Scientist: How does a nanobody grip a site that mixes greasy side chains, positive charges and exposed backbone? The target is a LuxR family regulatory protein from Thermoflexibacter ruber: MKYLELTREEIHIFKILVENPTKTNEEIGAELIRSPHTIAAHVRSILSKLDLKSRYELLSYALKNGLYAVKGKSGEASGEWSGI

The starting nanobody is: QVQLQESGGGLVQPGGSLRLSCTASESSVDFIAVGWYRQISGKERELVARILILLDQTDYSDSVKGRFTITRDNTKNTVYLQMNSLKRGDTAVYYCNARVSRGSENFDIWGQGTQVTVSS

Predicted starting complex, target first:
């Protein structure tokens, strides 16, 4: 599983981007106390390790590999990420 | 410096149950995954079950799904493998594994192994 190649910090950034795909590197950097340039470097490393072309593929990667599940109310929600 | 101590292996009849335990000697390291692998005699070591610590998700091999359950107790730095409906094909040495992140590197820590024998 290529997920296991991610470092601890890369996993934290991965989680943020899966949960909030449009969050900017500046916003992530403020949350993690890192410069936006450091976040950009980590995002590039994550994409390289996961063999992905864009940070916007991270959610679908997480869903396809069973790493993320949308927890709707009693399975009611049926959004685009909802295997609900 | 982190060591993994395994226990709970033994001899059991088919259909029986065992619970394996794996305790980490300290909790100050960045664990990415903790779980169990097994080596069936004459075969390569294979994944059984693991917890993806930072995601709180579990990963099971197809051969054990529905029969084995992995859980953790953070207050004891311990991971458990509950093995139910055991089959002779489950006979193996079971190894605890932790995947650890340190700086820009990831590496594995292994326990000593515990024998599980399913026989009658």
């Amino acid at each position: 599983m290529k997920y296991l190649e991610l470092t601890r910090e890369e996993i934290h950034i991965f989680k943020i981007l899966v949960e909030n795909p449009t969050k900017t590197n500046e916003e992530i950097g403020a949350e993690l106390i890192r410069s936006p340039h450091t976040i950009a470097a980590h995002v590039r490393s994550i994409l390289s390790k996961l063999d992905l072309k864009s940070r916007y593929e991270l959610l679908s990667y997480a869903l396809k590999n069973g790493l993320y599940a949308v927890k709707g109310k009693s399975g009611e929600a049926s959004g685009e990420w909802s295997g609900i | 410096q982190v060591q993994l101590q395994e226990s709970g292996g033994g001899l059991v009849q088919p259909g029986g149950s065992l619970r394996l335990s794996c305790t980490a000697s300290e909790s100050s390291v960045d664990f990415i995954a903790v779980g169990w692998y097994r080596q069936i005699s004459g075969k390569e070591r294979e994944l059984v079950a693991r917890i993806l610590i930072l995601l709180d998700q579990t990963d099971y091999s197809d051969s054990v799904k529905g029969r084995f359950t992995i859980t953790r107790d953070n207050t004891k730095n311990t991971v458990y493998l509950q093995m139910n409906s055991l089959k002779r094909g489950d006979t193996a040495v079971y190894y605890c594994n932790a995947r650890v992140s340190r700086g820009s590197e990831n590496f594995d820590i292994w326990g000593q192994g515990t024998q599980v024998t399913v026989s009658s």

Colleague: It begins with Asp30 in CDR1 forming a salt bridge to target Arg8, while Ile32 and the CDR2 leucines supply nonpolar contact. Its CDR3 hydrogen-bonds to the target's backbone. These structures and all changes in binding are predictions, not measurements.

Scientist: What happens with Asp30 to Arg, Ser104 to Gly and Asn106 to Ser?

Colleague: Predicted binding is greatly reduced, and no reliable pose emerges. Arg30 would put a positive charge beside target Arg8, while the shorter Ser106 may miss Asn106's hydrogen bonds to the backbone of target Leu4, Glu5 and Leu6.

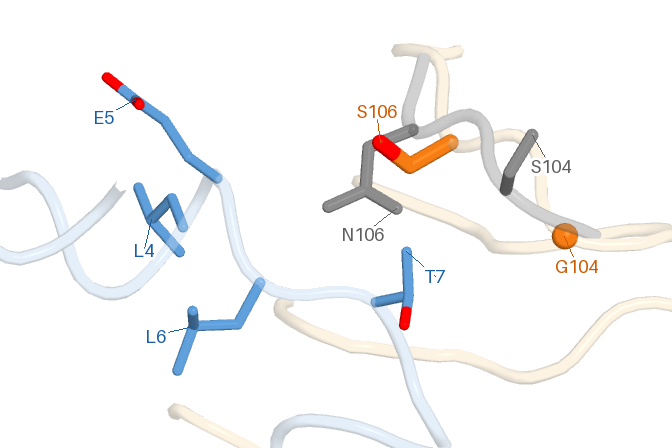
Asn106 to Ser and Ser104 to Gly are overlaid on the earlier pose near target Leu4 through Thr7, with old side chains gray, new ones orange and target residues blue. Each close-up shows one of several predicted models, with close polar atoms joined by dashes; the text goes by what most predictions agree on, which may be fewer bonds.

Scientist: And Asp30 to Glu, Leu54 to Val and Gly103 to Tyr?

Colleague: This candidate is predicted to bind worse. Glu30 still touches target Arg8 but loses the salt bridge. Val54 adds contact with target His12 but gives up a backbone hydrogen bond to Lys15, and Tyr103 finds no lasting partner.

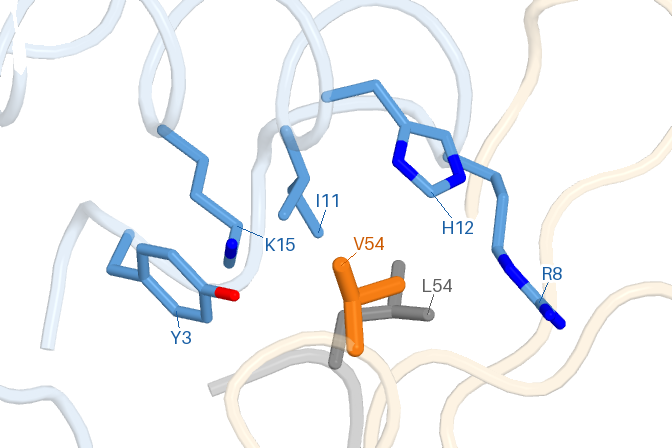
Leu54 to Val is shown with target Arg8, Ile11, His12 and Lys15.

Scientist: What about Leu54 to Ile with Arg99 to Gly?

Colleague: The modelled interface deteriorates sharply, leaving no trustworthy placement. Glycine removes the side chain that bonds to target Leu4's backbone and may loosen CDR3, though Ile54 could also fit poorly against target Arg8 and Ile11.

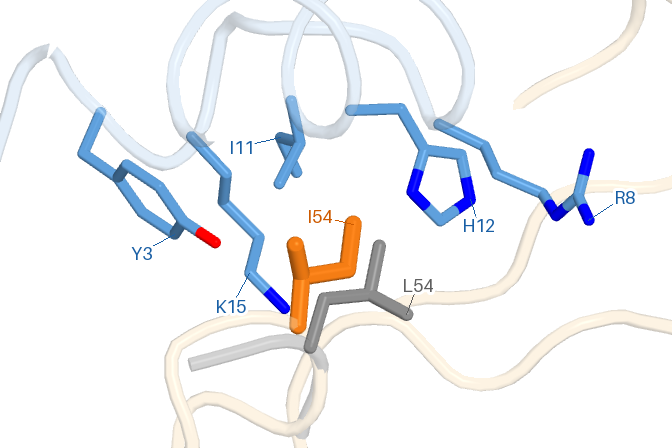
Leu54 to Ile is overlaid on the earlier pose beside target Arg8 and Ile11.

Scientist: Ala33 to Val and Gly103 to Ser?

Colleague: That pair is computed to be very unfavorable, with no dependable pose. The original residues only graze target Leu4 and Thr7, respectively, so the contacts don't explain it.

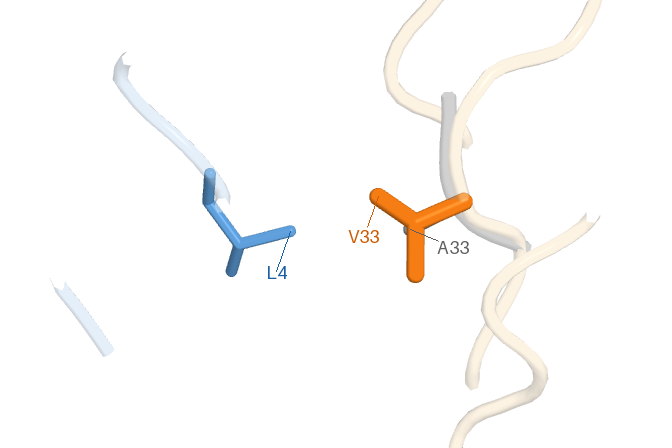
Ala33 to Val appears on the earlier pose near target Leu4.

Scientist: How do Asp30 to Asn and Arg99 to Ile fare?

Colleague: They are predicted to make binding much worse, and the binder's placement is uncertain. Asparagine lacks the charge that pairs with target Arg8, and isoleucine's side chain cannot hydrogen-bond to target Leu4. Either loss could matter.

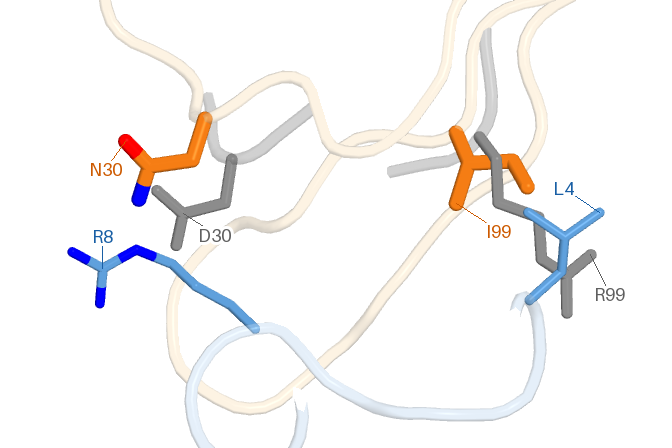
Arg99 to Ile and Asp30 to Asn are superimposed on the earlier pose by target Leu4 and Arg8.

Scientist: Take Arg50 to Phe, Arg99 to His and Ser101 to Thr.

Colleague: Predicted binding is heavily reduced, without a credible pose. Arg50 has little target contact to lose. His99 may fall short of target Leu4's backbone, and Thr101's extra methyl may crowd the place where serine bonds to target Arg8's backbone.

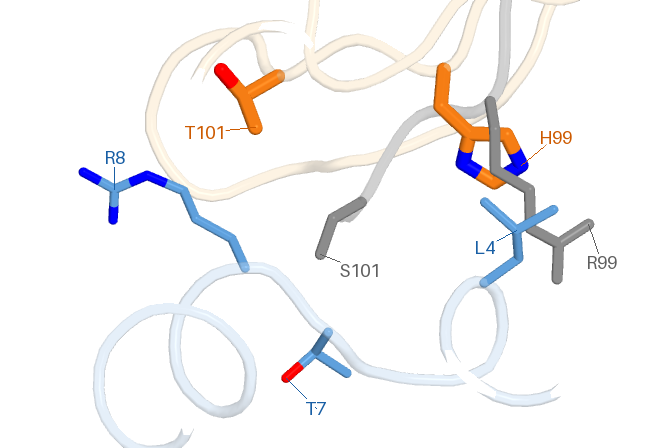
Arg99 to His and Ser101 to Thr sit on the earlier pose near target Leu4, Thr7 and Arg8.

Scientist: What of Ile32 to Leu, Leu52 to Ile and Gln57 to Ile?

Colleague: Predicted binding is essentially unchanged, but the binder docks differently. The old residues meet target Ile11, Tyr3 and Leu67, respectively. Now Leu32 lies against target Thr22 and Tyr56, Ile52 brushes target Thr22, and Ile57 meets target Ser74. The starting design remains the running best.

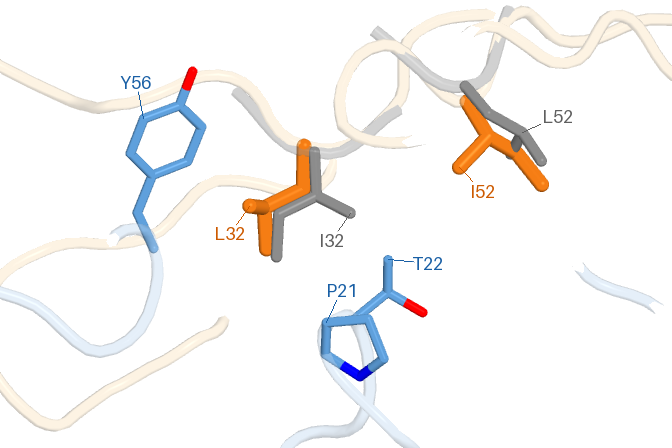
Ile32 to Leu and Leu52 to Ile appear near target Pro21, Thr22 and Tyr56, with the old binder overlaid on the new pose.

Scientist: And Asp30 to Tyr with Ser101 to Asp?

Colleague: The swaps are computed to be strongly unfavorable, yielding no convincing complex. Tyr30 cannot keep the salt bridge to target Arg8, and an acid at binder position 101, close to that arginine's backbone, apparently doesn't compensate.

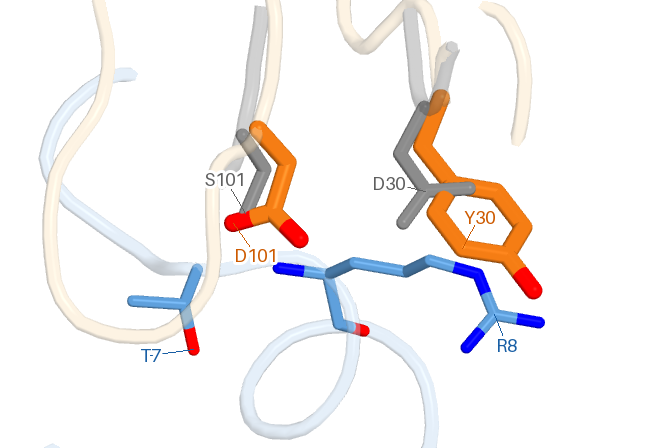
Ser101 to Asp and Asp30 to Tyr are placed on the earlier pose beside target Thr7 and Arg8.

Scientist: What about Gln57 to Thr and Glu105 to Arg?

Colleague: The modelled interface improves, and this becomes the running best. In CDR2, Gln57 rests on target Leu67, whereas the compact Thr57 lies against target Trp81 and Ser82, perhaps suiting the aromatic ring. Glu105 only skims target Thr7, and Arg105 has no consistent contact, but neither swap can be credited alone.

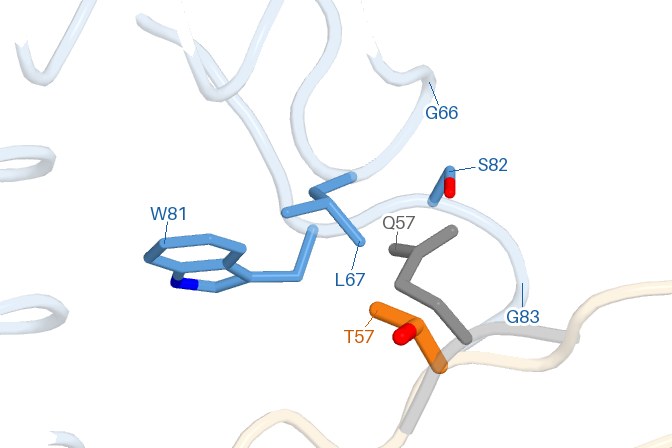
Gln57 to Thr is shown with target Leu67, Trp81 and Ser82.

Scientist: From there, Asp30 to Arg and Thr57 to Glu?

Colleague: This candidate is predicted to bind far worse and has no reliable pose. Arg30 would again face like charge at target Arg8, while Glu57 would bring a carboxylate to where threonine touches target Trp81.

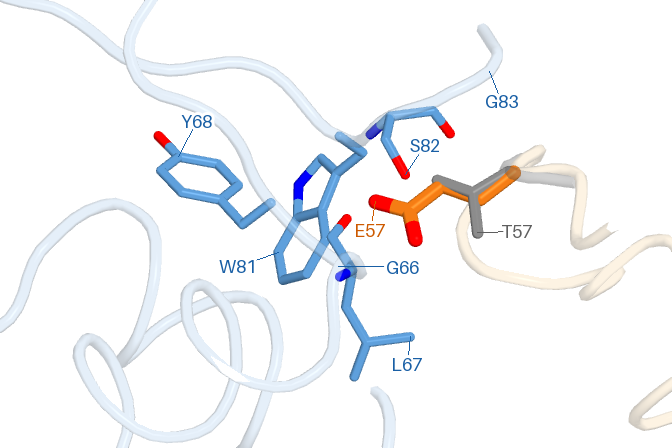
Thr57 to Glu is overlaid on the earlier pose near target Trp81 and Ser82.

Scientist: How about Ile32 to Leu and Leu52 to Ile, keeping Thr57?

Colleague: Predicted binding is greatly reduced, and the docking is uncertain. Altered branching may spoil residue 32's fit against target Arg8 and Ile11, or residue 52's against target Tyr3. The earlier candidate carrying these swaps holds level, but in another pose and sequence background.

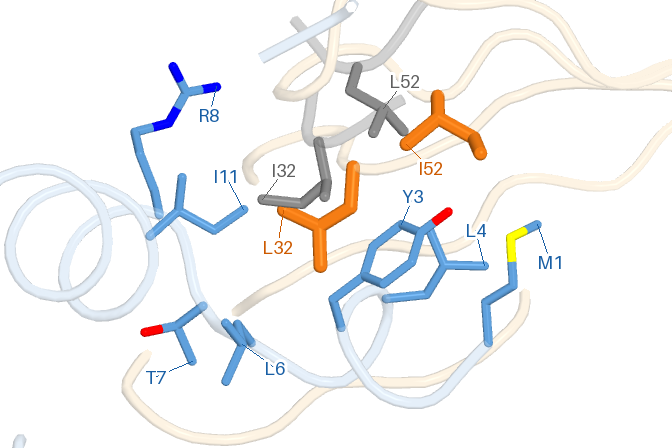
Ile32 to Leu and Leu52 to Ile are drawn with target Tyr3, Arg8 and Ile11.

Scientist: Ile32 to Val, Ser101 to Trp and Gly103 to Asp?

Colleague: The modelled interface deteriorates badly, with no clear placement. Valine offers target Arg8 and Ile11 less surface, and tryptophan may be too bulky where Ser101 bonds to the target's backbone.

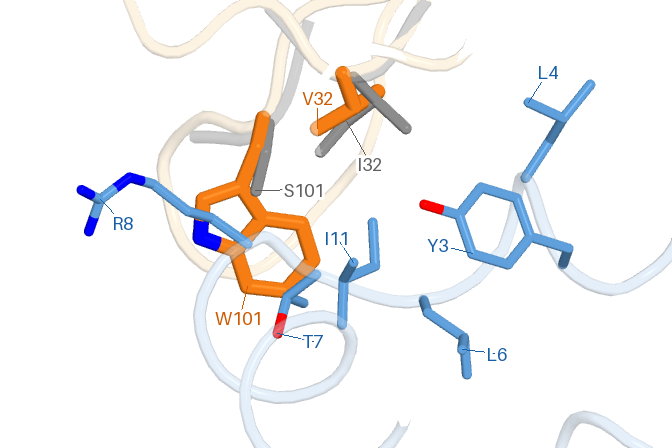
Ile32 to Val and Ser101 to Trp appear on the earlier pose by target Thr7, Arg8 and Ile11.

Scientist: What do Leu52 to Ile and Asp56 to Gly do?

Colleague: They are computed to be highly unfavorable. Ile52 keeps contact with target Tyr3 and residue 56 stays peripheral, so the damage may be indirect. Binder Leu55 leaves target Tyr3 and Leu67 for Ile11, and binder Ser101 loses its hydrogen bond to target Arg8.

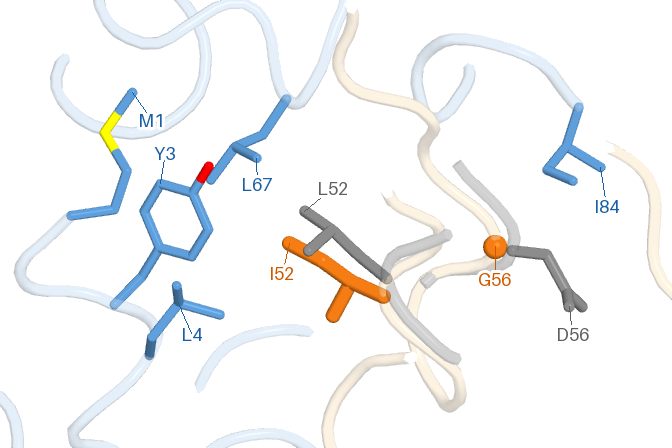
Leu52 to Ile and Asp56 to Gly are shown with target Tyr3, Leu67 and Ile84.

Scientist: And Ile32 to Val, Ala33 to Ile and Thr57 to Leu?

Colleague: That candidate is predicted to bind much worse, with no trustworthy pose. It trims a side chain touching target Ile11 and adds bulk near target Leu4 and Trp81, so a shape mismatch is plausible.

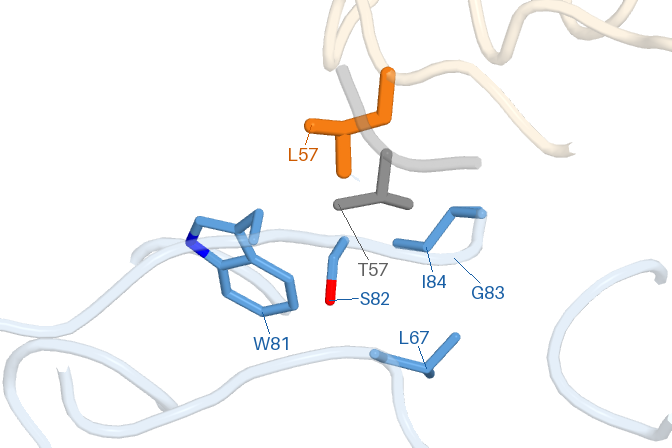
Thr57 to Leu is drawn beside target Leu67, Trp81 and Ser82.

Scientist: What about Leu54 to Glu, Thr58 to Gln and Asn106 to Thr?

Colleague: Predicted binding is improved, making this the running best. Glu54 keeps leucine's contacts with target Arg8, Ile11 and His12, adding a salt bridge to Arg8, a hydrogen bond to His12 and a backbone hydrogen bond to Lys15. An acid plausibly suits this basic helix face, though the swaps aren't separated. Gln58 stays marginal, while Thr106 keeps the bond to target Leu4, loses that to Leu6 and leans on Glu5. Binder framework residue Lys65 also gains a hydrogen bond to target Ile84's backbone.

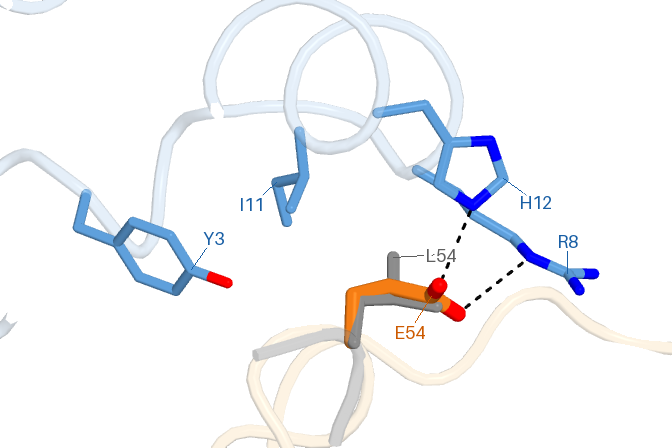
Leu54 to Glu is shown with target Tyr3, Arg8, Ile11 and His12.

Scientist: On that background, Asp30 to Ser, Arg50 to Lys and Leu52 to Asp?

Colleague: Predicted binding is steeply reduced, and no dependable complex forms. Ser30 cannot make a salt bridge with target Arg8, and Asp52 would put charge where leucine covers target Met1 and Tyr3, probably at a cost in shed water.

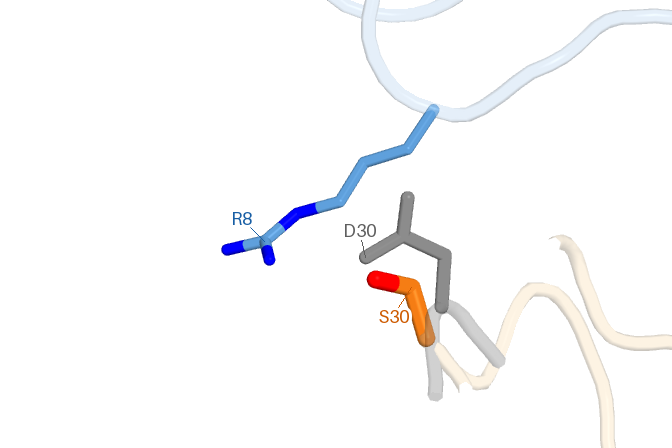
Asp30 to Ser is overlaid on the earlier pose next to target Arg8.

Scientist: Which design comes out best overall?

Colleague: The one carrying Glu54, Thr57, Gln58, Arg105 and Thr106. It is predicted to bind far better than the start, with moderate confidence in its interface: QVQLQESGGGLVQPGGSLRLSCTASESSVDFIAVGWYRQISGKERELVARILIELDTQDYSDSVKGRFTITRDNTKNTVYLQMNSLKRGDTAVYYCNARVSRGSRTFDIWGQGTQVTVSS

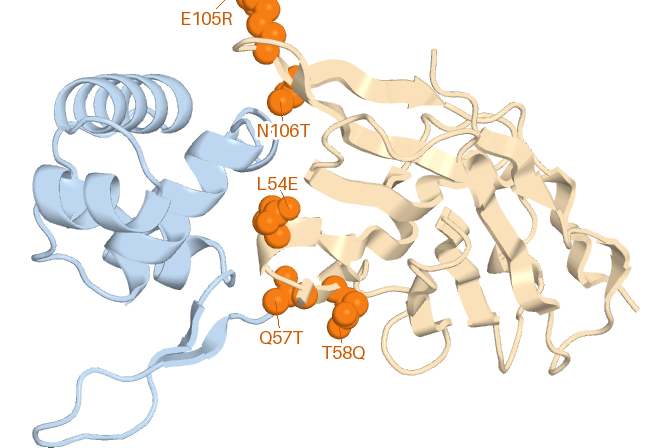
The final complex shows the target in pale blue and the binder in pale orange, with side chains that differ from the start as orange spheres.

Scientist: So what does this target want from a binder?

Colleague: The predictions favor acids around target Arg8, namely binder Asp30 and Glu54, the latter also reaching target His12. They favor nonpolar side chains alongside: Ile32 against target Ile11, Leu52 and Leu55 around target Tyr3, plus a compact Thr57 at target Trp81. In CDR3, they favor hydrogen-bond donors, Arg99 and Thr106, for target Leu4's backbone, and a small Ser101 by target Thr7.

Every candidate combines swaps, so these preferences are inferred. With that caution, the predictions argue against replacing binder Asp30 or Arg99, enlarging Ala33, Ser101 or Gly103, putting charge at position 52, or treating leucine and isoleucine as interchangeable.